# Minibinder mutations against a DUF4625 domain-containing protein

The target is a DUF4625 domain-containing protein from Bacteroidota, and its sequence here may be a single domain of that protein. The site is a surface of β-strands and adjoining loops.

Target sequence: MKQSYPIFGAYKLLTALLLAAPLSACDNLFGQEVARLPINVISKPGQEVVKETTLQLQQGEELAIWSDMDMAYDGEAPVRFQVQILQNGAPYQQLELDPTEKNVTVGEVKTSVNDKTSWSFTGKSGTLTAPTSGTYTFKARLVAAPNPSLVIKKAELVLKK

Starting minibinder, 63 residues: MIEKYIEILKNGTEKERREALKQLRVFAVFNPEEFAKYLDEIAKELGMDPDEFNLEDFLYAPN

Computed backbone of the complex, before any changes:
């Protein structure tokens, strides 16, 4: 019994290392992805959808917060990410990010015809510079003004160093 | 964090109080147990009876 488990485990580790190297090279465009919050659902009364992740940051280290979006709607559909940042377990900062107010954009495709919009992109929505070294937790939810036509195919926050 | 927003409810301008309420609602979503410790104080600043305070109404009410 013991002999089968060590051999099987070692095989898994070797396979994982081979697959990770090419992805690491591709992940370095505009920084390295270190975490992802796959929220994907608008929070509603009684149905809050909160995702969280935890990182170690060094004092002065800058973390970029990217929005990875794929959505469709009629008219207007203002969406926002609401984010709470905890520093060593204590609430430190709260942010509201508009994913459509982006200063750097990757893979943007937008179609807007007859007041119908389909929009996908990855865009830089904000930054955090760590004021002290420590453990940083990011909690986030997605909110939107009421629009029955709004479809969220993807809405994720991507944290990059 | 929460004490700062409660102080603004007490002493802020109307615009500052609206922003503080928004921040308190977000805080309540992410920290419901910690928020509950200040519930009576917040209800007082909103002119509400603490025994009649409803969290869902608070979270989704207009300013």
């Amino acid at each position: 019994m013991k002999q089968s488990y060590p051999i099987f485990g070692a095989y898994k580790l070797l396979t994982a290392l081979l697959l990770a190297a090419p992805l690491s090279a591709c992940d370095n465009l505009f920084g390295q992805e270190v975490a992802r919050l796959p929220i994907n659902v608008i929070s509603k009364p009684g149905q809050e959808v909160v995702k969280e992740t935890t990182l170690q940051l060094q004092q002065g280290e800058e973390l970029a917060i990217w929005s990875d979006m794929d959505m469709a709607y009629d008219g207007e559909a203002p969406v926002r990410f609401q984010v709470q940042i905890l520093q060593n377990g204590a609430p430190y900062q709260q942010l509201e990010l508009d994913p459509t107010e982006k200063n750097v954009t990757v893979g943007e495709v937008k179609t807007s015809v007859n007041d119908k919009t389909s929009w996908s992109f990855t865009g830089k929505s904000g930054t955090l510079t760590a004021p002290t070294s420590g453990t940083y937790t990011f909690k986030a939810r997605l909110v939107a003004a009421p629009n029955p036509s709004l479809v969220i195919k993807k809405a994720e926050l991507v944290l990059k160093k | 964090m929460i004490e700062k927003y409660i102080e603004i409810l007490k002493n802020g301008t109307e615009k500052e109080r609206r922003e503080a309420l928004k921040q308190l609602r977000v805080f309540a979503v992410f920290n419901p147990e910690e928020f509950a410790k200040y519930l009576d104080e917040i209800a007082k600043e909103l002119g509400m009876d603490p025994d009649e305070f409803n969290l869902e109404d608070f979270l989704y009410a207009p300013n």

All structures and outcomes here are computed, not measured. Each step mutates the baseline, meaning the best design so far, and is compared with it.

## Step 1: Q23F

Binder Q23, in helix 2, hydrogen-bonds to target Q94 through both backbone and side chain. The interface after Q23F is plausibly far less stable, and the baseline stays. No reliable pose emerges. Phenylalanine cannot replace the amide's hydrogen bond and may be too bulky here.

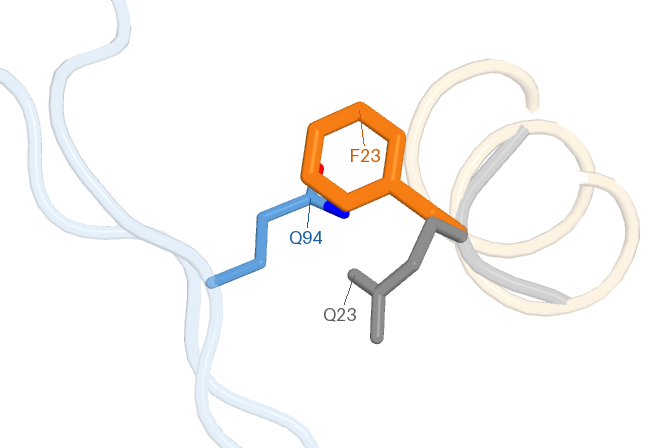
Q23F near target Q94, with the variant laid onto the earlier pose; the old side chain is gray, the new one orange and target residues blue. Throughout, dashed lines are the polar contacts of just the one model drawn; the text goes by what most predictions agree on, which may be fewer bonds.

## Step 2: M1Q+V29A+Y60E

The binder's N-terminal M1 lies against target P91, Y92, Q93 and Q94, and V29 in helix 2 touches target E48 and R141. Binder Y60, in helix 4, rests on target K44 and P45 and hydrogen-bonds to E48. M1Q+V29A+Y60E likely gives a much poorer binder than the baseline and is dropped. The complex cannot be placed with confidence. A glutamate near target E48 may be repelled, but the mutations cannot be judged separately.

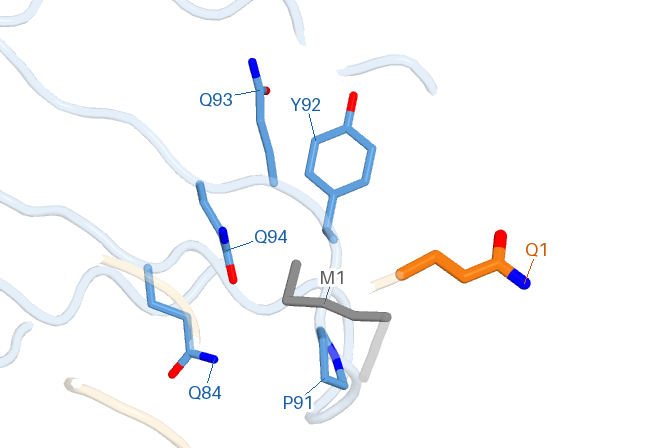
M1Q beside target Q84, P91, Y92, Q93 and Q94.

## Step 3: A36L+P62L

Neither A36 in binder helix 3 nor P62 in the C-terminal loop has a steady target contact. Relative to the baseline, A36L+P62L seems to favor complex formation in the model, and both mutations are carried forward.

L36 stays out of contact, while L62 settles against target P78, R80, V143, A144 and A145. Covering this largely nonpolar patch is a reasonable explanation, although P62L is not tested alone. The salt bridge from binder K22 to target E96 is lost.

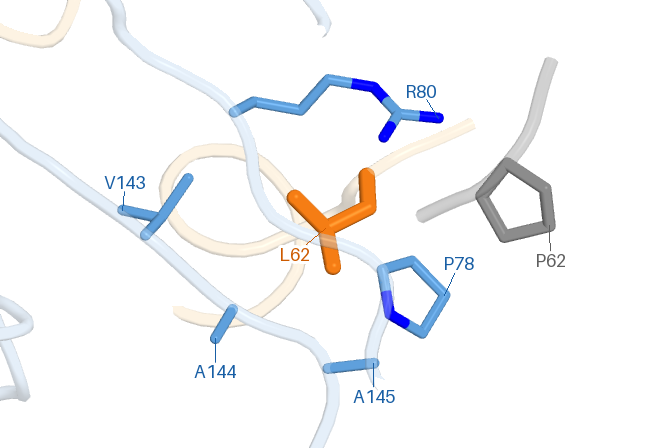
P62L among target P78, R80, V143, A144 and A145, with the old binder laid onto the new pose.

## Step 4: F30W+Y60E+N63E

Binder F30, in helix 2, nestles among target V50, Q82, V83, Q84, K139 and A140. Binder Y60 touches target S43, K44, P45, E48 and R141, hydrogen-bonding to E48 and the K44 backbone, while the terminal N63 grazes target R80. The interface after F30W+Y60E+N63E is plausibly much less stable, so the baseline holds. The prediction settles on no clear arrangement. An oversized tryptophan or the replacement of tyrosine by a negative charge could each contribute.

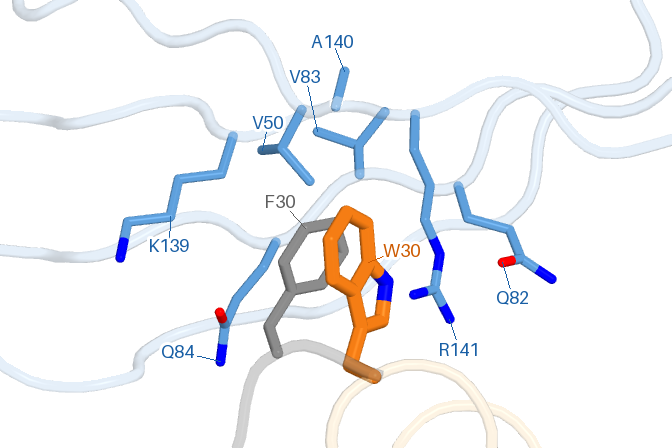
F30W with target V50, Q82, V83, Q84, K139, A140 and R141.

## Step 5: F27E

Binder F27, in helix 2, lies on target P91 and Q94. F27E likely makes a far poorer binder and is discarded. There is no dependable pose to inspect, but a carboxylate is presumably a poor substitute for an aromatic face against proline's nonpolar ring.

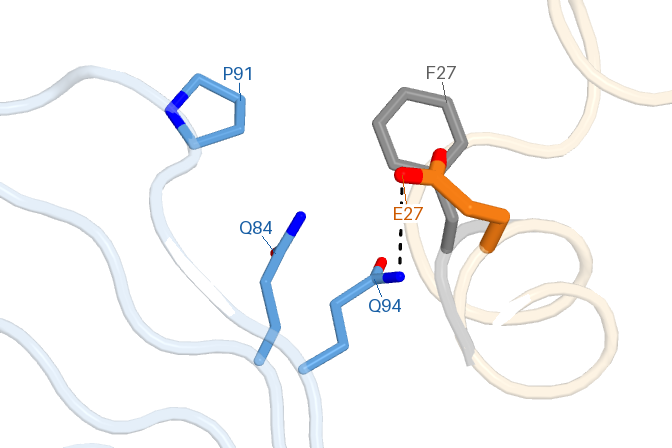
F27E near target Q84, P91 and Q94.

## Step 6: L55I

Binder L55, in helix 4, makes no lasting contact with the target. Relative to the baseline, L55I seems to leave predicted complex formation unaffected, and it is not kept. Isoleucine is also out of contact, consistent with a conservative swap outside the interface.

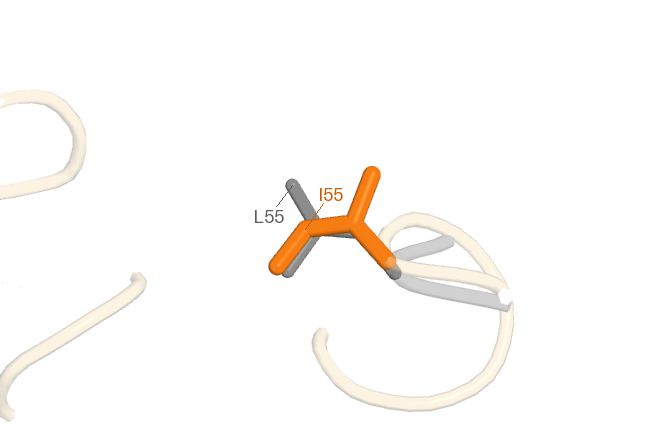
L55I, with no target residue close enough to be drawn.

## Step 7: M1S+F27Y+E52D

Binder M1 touches target P91, Y92 and Q94, binder F27 shares P91 and Q94, and the binder's loop residue E52 has no steady partner. The interface after M1S+F27Y+E52D is plausibly more stable, and this becomes the baseline.

Y27 keeps the ring's contacts, while S1 and D52 hold none. Binder Q23 loses its hydrogen bonds to target Q94. These contacts do not explain the gain, and no single mutation can be credited.

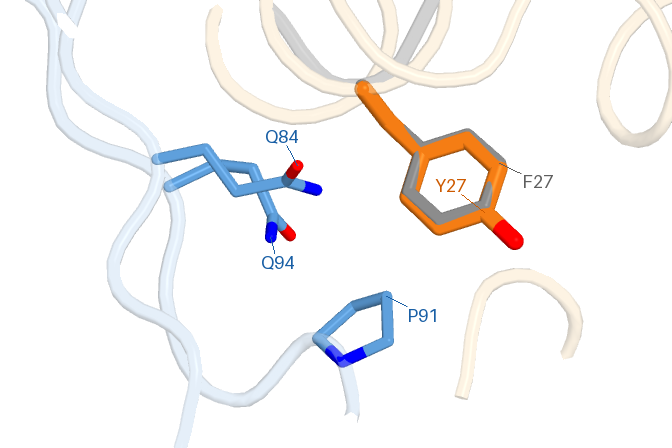
F27Y beside target Q84, P91 and Q94.

## Step 8: F30L

Binder F30 still sits among target V50, Q82, V83, Q84, K139 and A140. With F30L, the design is likely a much poorer binder, so phenylalanine stays. The model finds no convincing placement. Leucine is also hydrophobic, which suggests that the ring's size and flat shape matter.

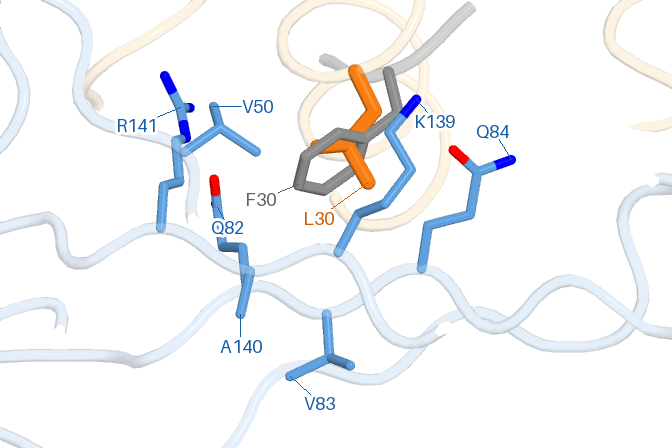
F30L with target V50, Q82, V83, Q84, K139, A140 and R141.

## Step 9: N31R+Y60L

Binder N31, in the loop after helix 2, hydrogen-bonds to target Q84. Binder Y60 contacts target K44, P45, E48 and R141, with hydrogen bonds to E48, R141 and the K44 backbone. Relative to the baseline, N31R+Y60L seems to strongly disfavor complex formation in the model and is dropped.

R31 leans on target P91 instead, and L60 only brushes target V143 and A144. Losing the hydrogen bonds at both positions probably outweighs gains elsewhere, including a salt bridge from binder R25 to target E96.

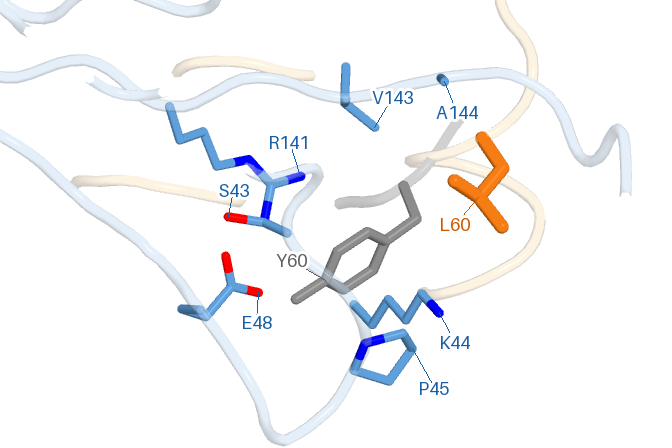
Y60L near target S43, K44, P45, E48, R141, V143 and A144.

## Step 10: Y27L

Binder Y27 rests against target P91 and Q94. The interface after Y27L is plausibly less stable, and tyrosine is retained. Leucine reaches Q94 but no longer P91. Together with F27E, this suggests that an aromatic ring covers the proline best, with leucine a partial substitute.

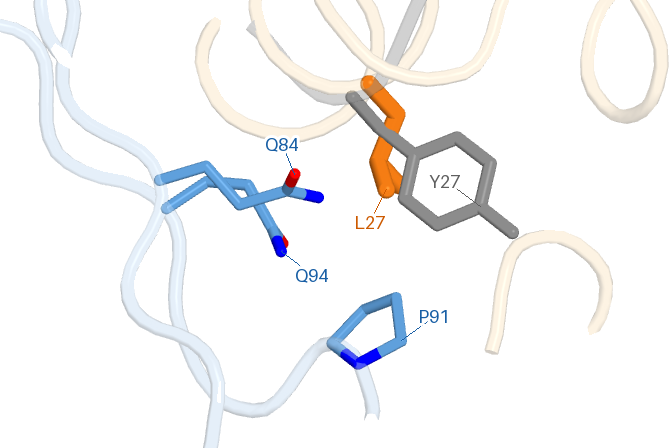
Y27L beside target Q84, P91 and Q94.

## Step 11: L59Q

Binder L59, in helix 4, hydrogen-bonds through its backbone to target R141. L59Q likely yields a better binder and joins the baseline.

The Q59 backbone bonds to both target Q82 and R141, and binder R25 gains a salt bridge to target E96. Binder Y60 and L62 lose packing against target E48 and V143, respectively. Glutamine may suit these polar surroundings, but the new bonds do not use its side chain, so the benefit could be indirect.

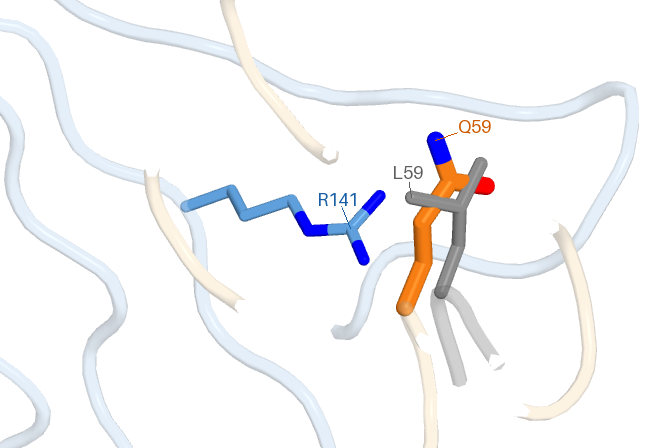
L59Q next to target R141.

## Step 12: S1M

Binder S1 has no steady target contact, and S1M restores the starting residue. Relative to the baseline, it seems to leave predicted complex formation unchanged, so serine stays. Methionine regains target P91, Y92 and Q94, while binder Y5 loses a hydrogen bond to Q94. The two effects may cancel, or the terminal contacts may simply count for little.

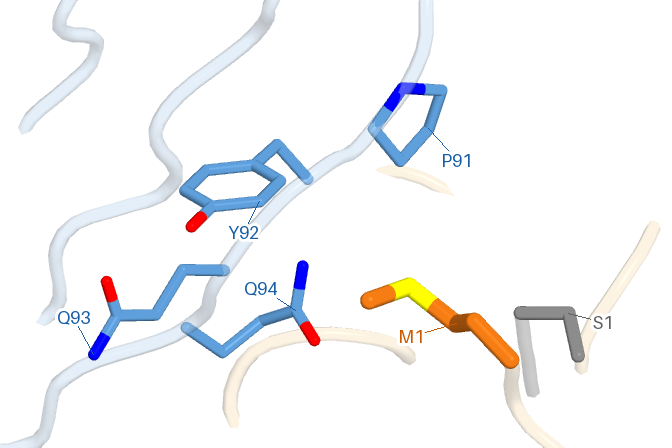
S1M alongside target P91, Y92, Q93 and Q94.

## Step 13: R25N

Binder R25, in helix 2, forms a salt bridge with target E96. The interface after R25N is plausibly less stable, and the mutation is rejected. N25 has no steady contact, and binder V26 also loses touch with E96. Short, neutral asparagine cannot reproduce the charge pair, and new hydrogen bonds from binder N63 to E96 apparently do not compensate.

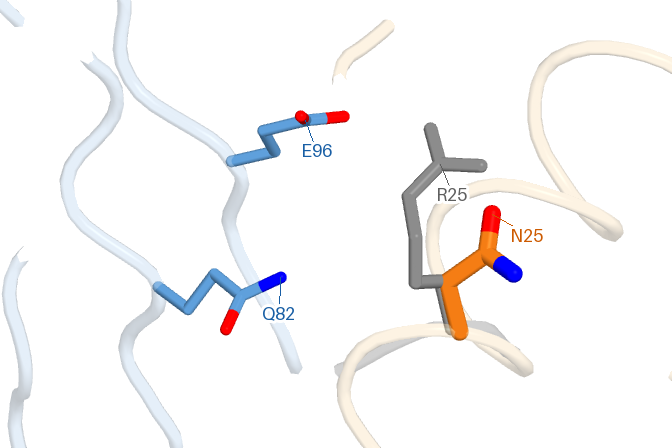
R25N near target Q82 and E96.

## Step 14: F30N+E56M

Binder F30 contacts target V50, Q82, V83, Q84, K139 and A140, and E56 in helix 4 touches target P45. F30N+E56M likely produces a far poorer binder and is not kept. Its position on the target is unresolved. Losing the ring is the probable cause given F30L, although E56M may contribute.

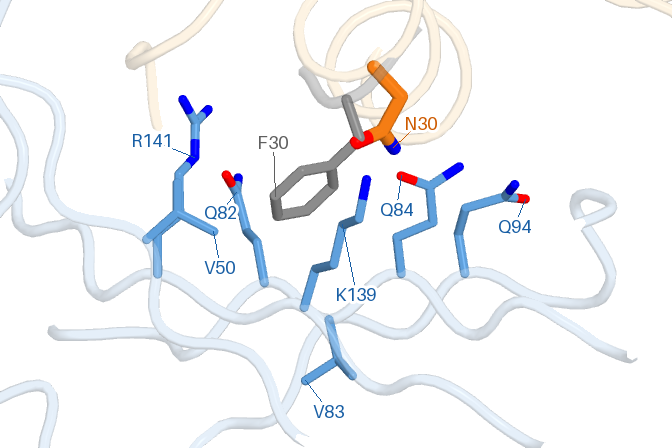
F30N with target V50, Q82, V83, Q84, Q94, K139 and R141.

## Step 15: V26S

Binder V26, in helix 2, fits against target Q82, V83, Q94 and E96. Relative to the baseline, V26S seems to strongly disfavor predicted complex formation, so valine stays. Serine retains only Q94, and binder F30 loses target A140. A small polar side chain probably leaves this part of the strand surface poorly filled.

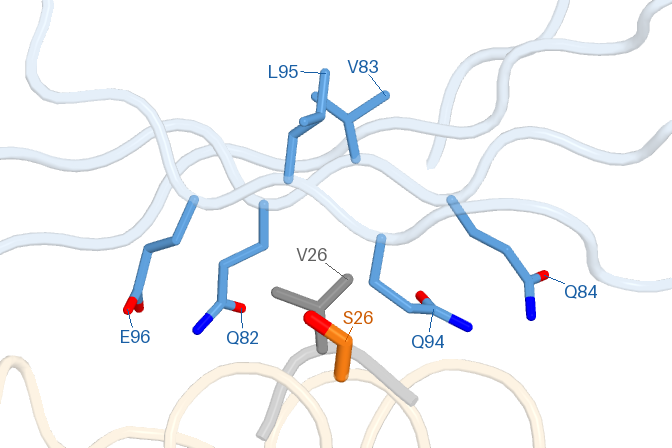
V26S facing target Q82, V83, Q84, Q94, L95 and E96.

## Step 16: A20T+N54S+Q59R

Binder A20 in helix 2 and N54 in a loop lack steady target contacts, while the Q59 backbone bonds to target Q82 and R141. The interface after A20T+N54S+Q59R is plausibly less stable, and the baseline holds.

T20 and S54 remain out of contact. R59 keeps the backbone bond to R141 and gains a salt bridge to target E48, but loses Q82 and brings its positive charge close to R141. That repulsion may outweigh the bridge, though Q59R is not isolated.

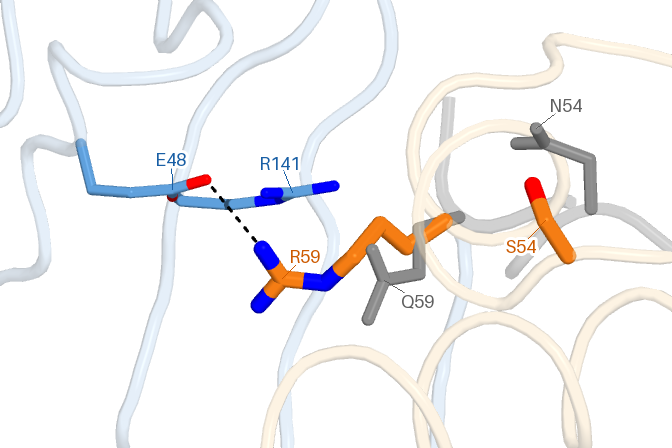
Q59R and N54S, with target E48 and R141.

## Step 17: K22H+V26M

In binder helix 2, K22 just grazes target E96, and V26 sits against target Q82, V83, Q94 and E96. K22H+V26M likely gives a much poorer binder and is dropped.

H22 rests on E96, and M26 touches target Q82, Q94 and L95. Binder Q23 gains hydrogen bonds to Q94, but binder Y5 loses its own, and the R25 salt bridge disappears. The longer methionine may shift the helix, although histidine's share is unknown.

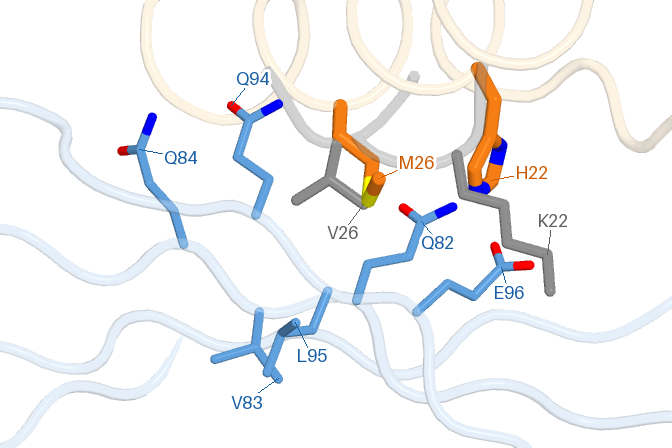
V26M and K22H facing target Q82, V83, Q84, Q94, L95 and E96.

## M1S+F27Y+A36L+E52D+L59Q+P62L

The best design combines steps 3, 7 and 11. It is predicted to bind far better than the starting design, with a confidently modelled interface.

Final sequence: SIEKYIEILKNGTEKERREALKQLRVYAVFNPEEFLKYLDEIAKELGMDPDDFNLEDFQYALN

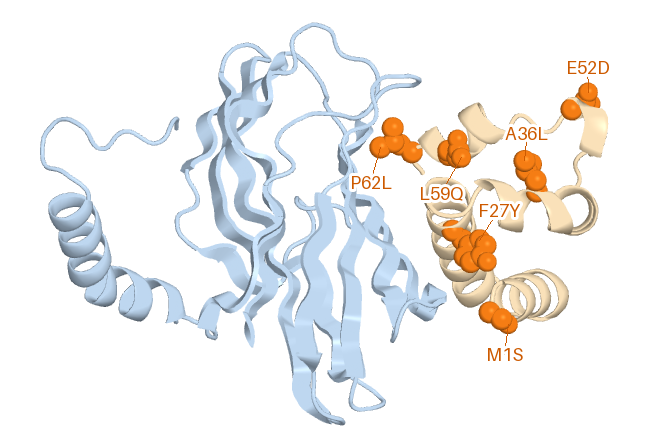
The whole final complex, with the target pale blue, the binder pale orange and side chains that differ from the start as orange spheres.

## What this target wants from a binder

The predictions favor binder helix 2 lying across the target's strands. They prefer phenylalanine at 30, a compact valine at 26, an aromatic ring at 27 against target P91, and arginine at 25 to pair with target E96. Binder Y5 and Q23 meet target Q94, and binder N31 hydrogen-bonds to target Q84.

Near the C-terminus, the favored design has neutral glutamine at 59, tyrosine at 60 hydrogen-bonding to target E48, R141 and the K44 backbone, and leucine at 62 covering target P78, V79, R80, A144 and A145. The evidence for positions 31, 60 and 62 comes only from combined mutations.

The predictions argue against replacing F30, putting serine at 26, adding aromatic bulk at 23, or removing the ring at 27 or the charge at 25. Less directly, they disfavor a longer side chain at 26, a positive charge at 59, and glutamate or leucine at 60.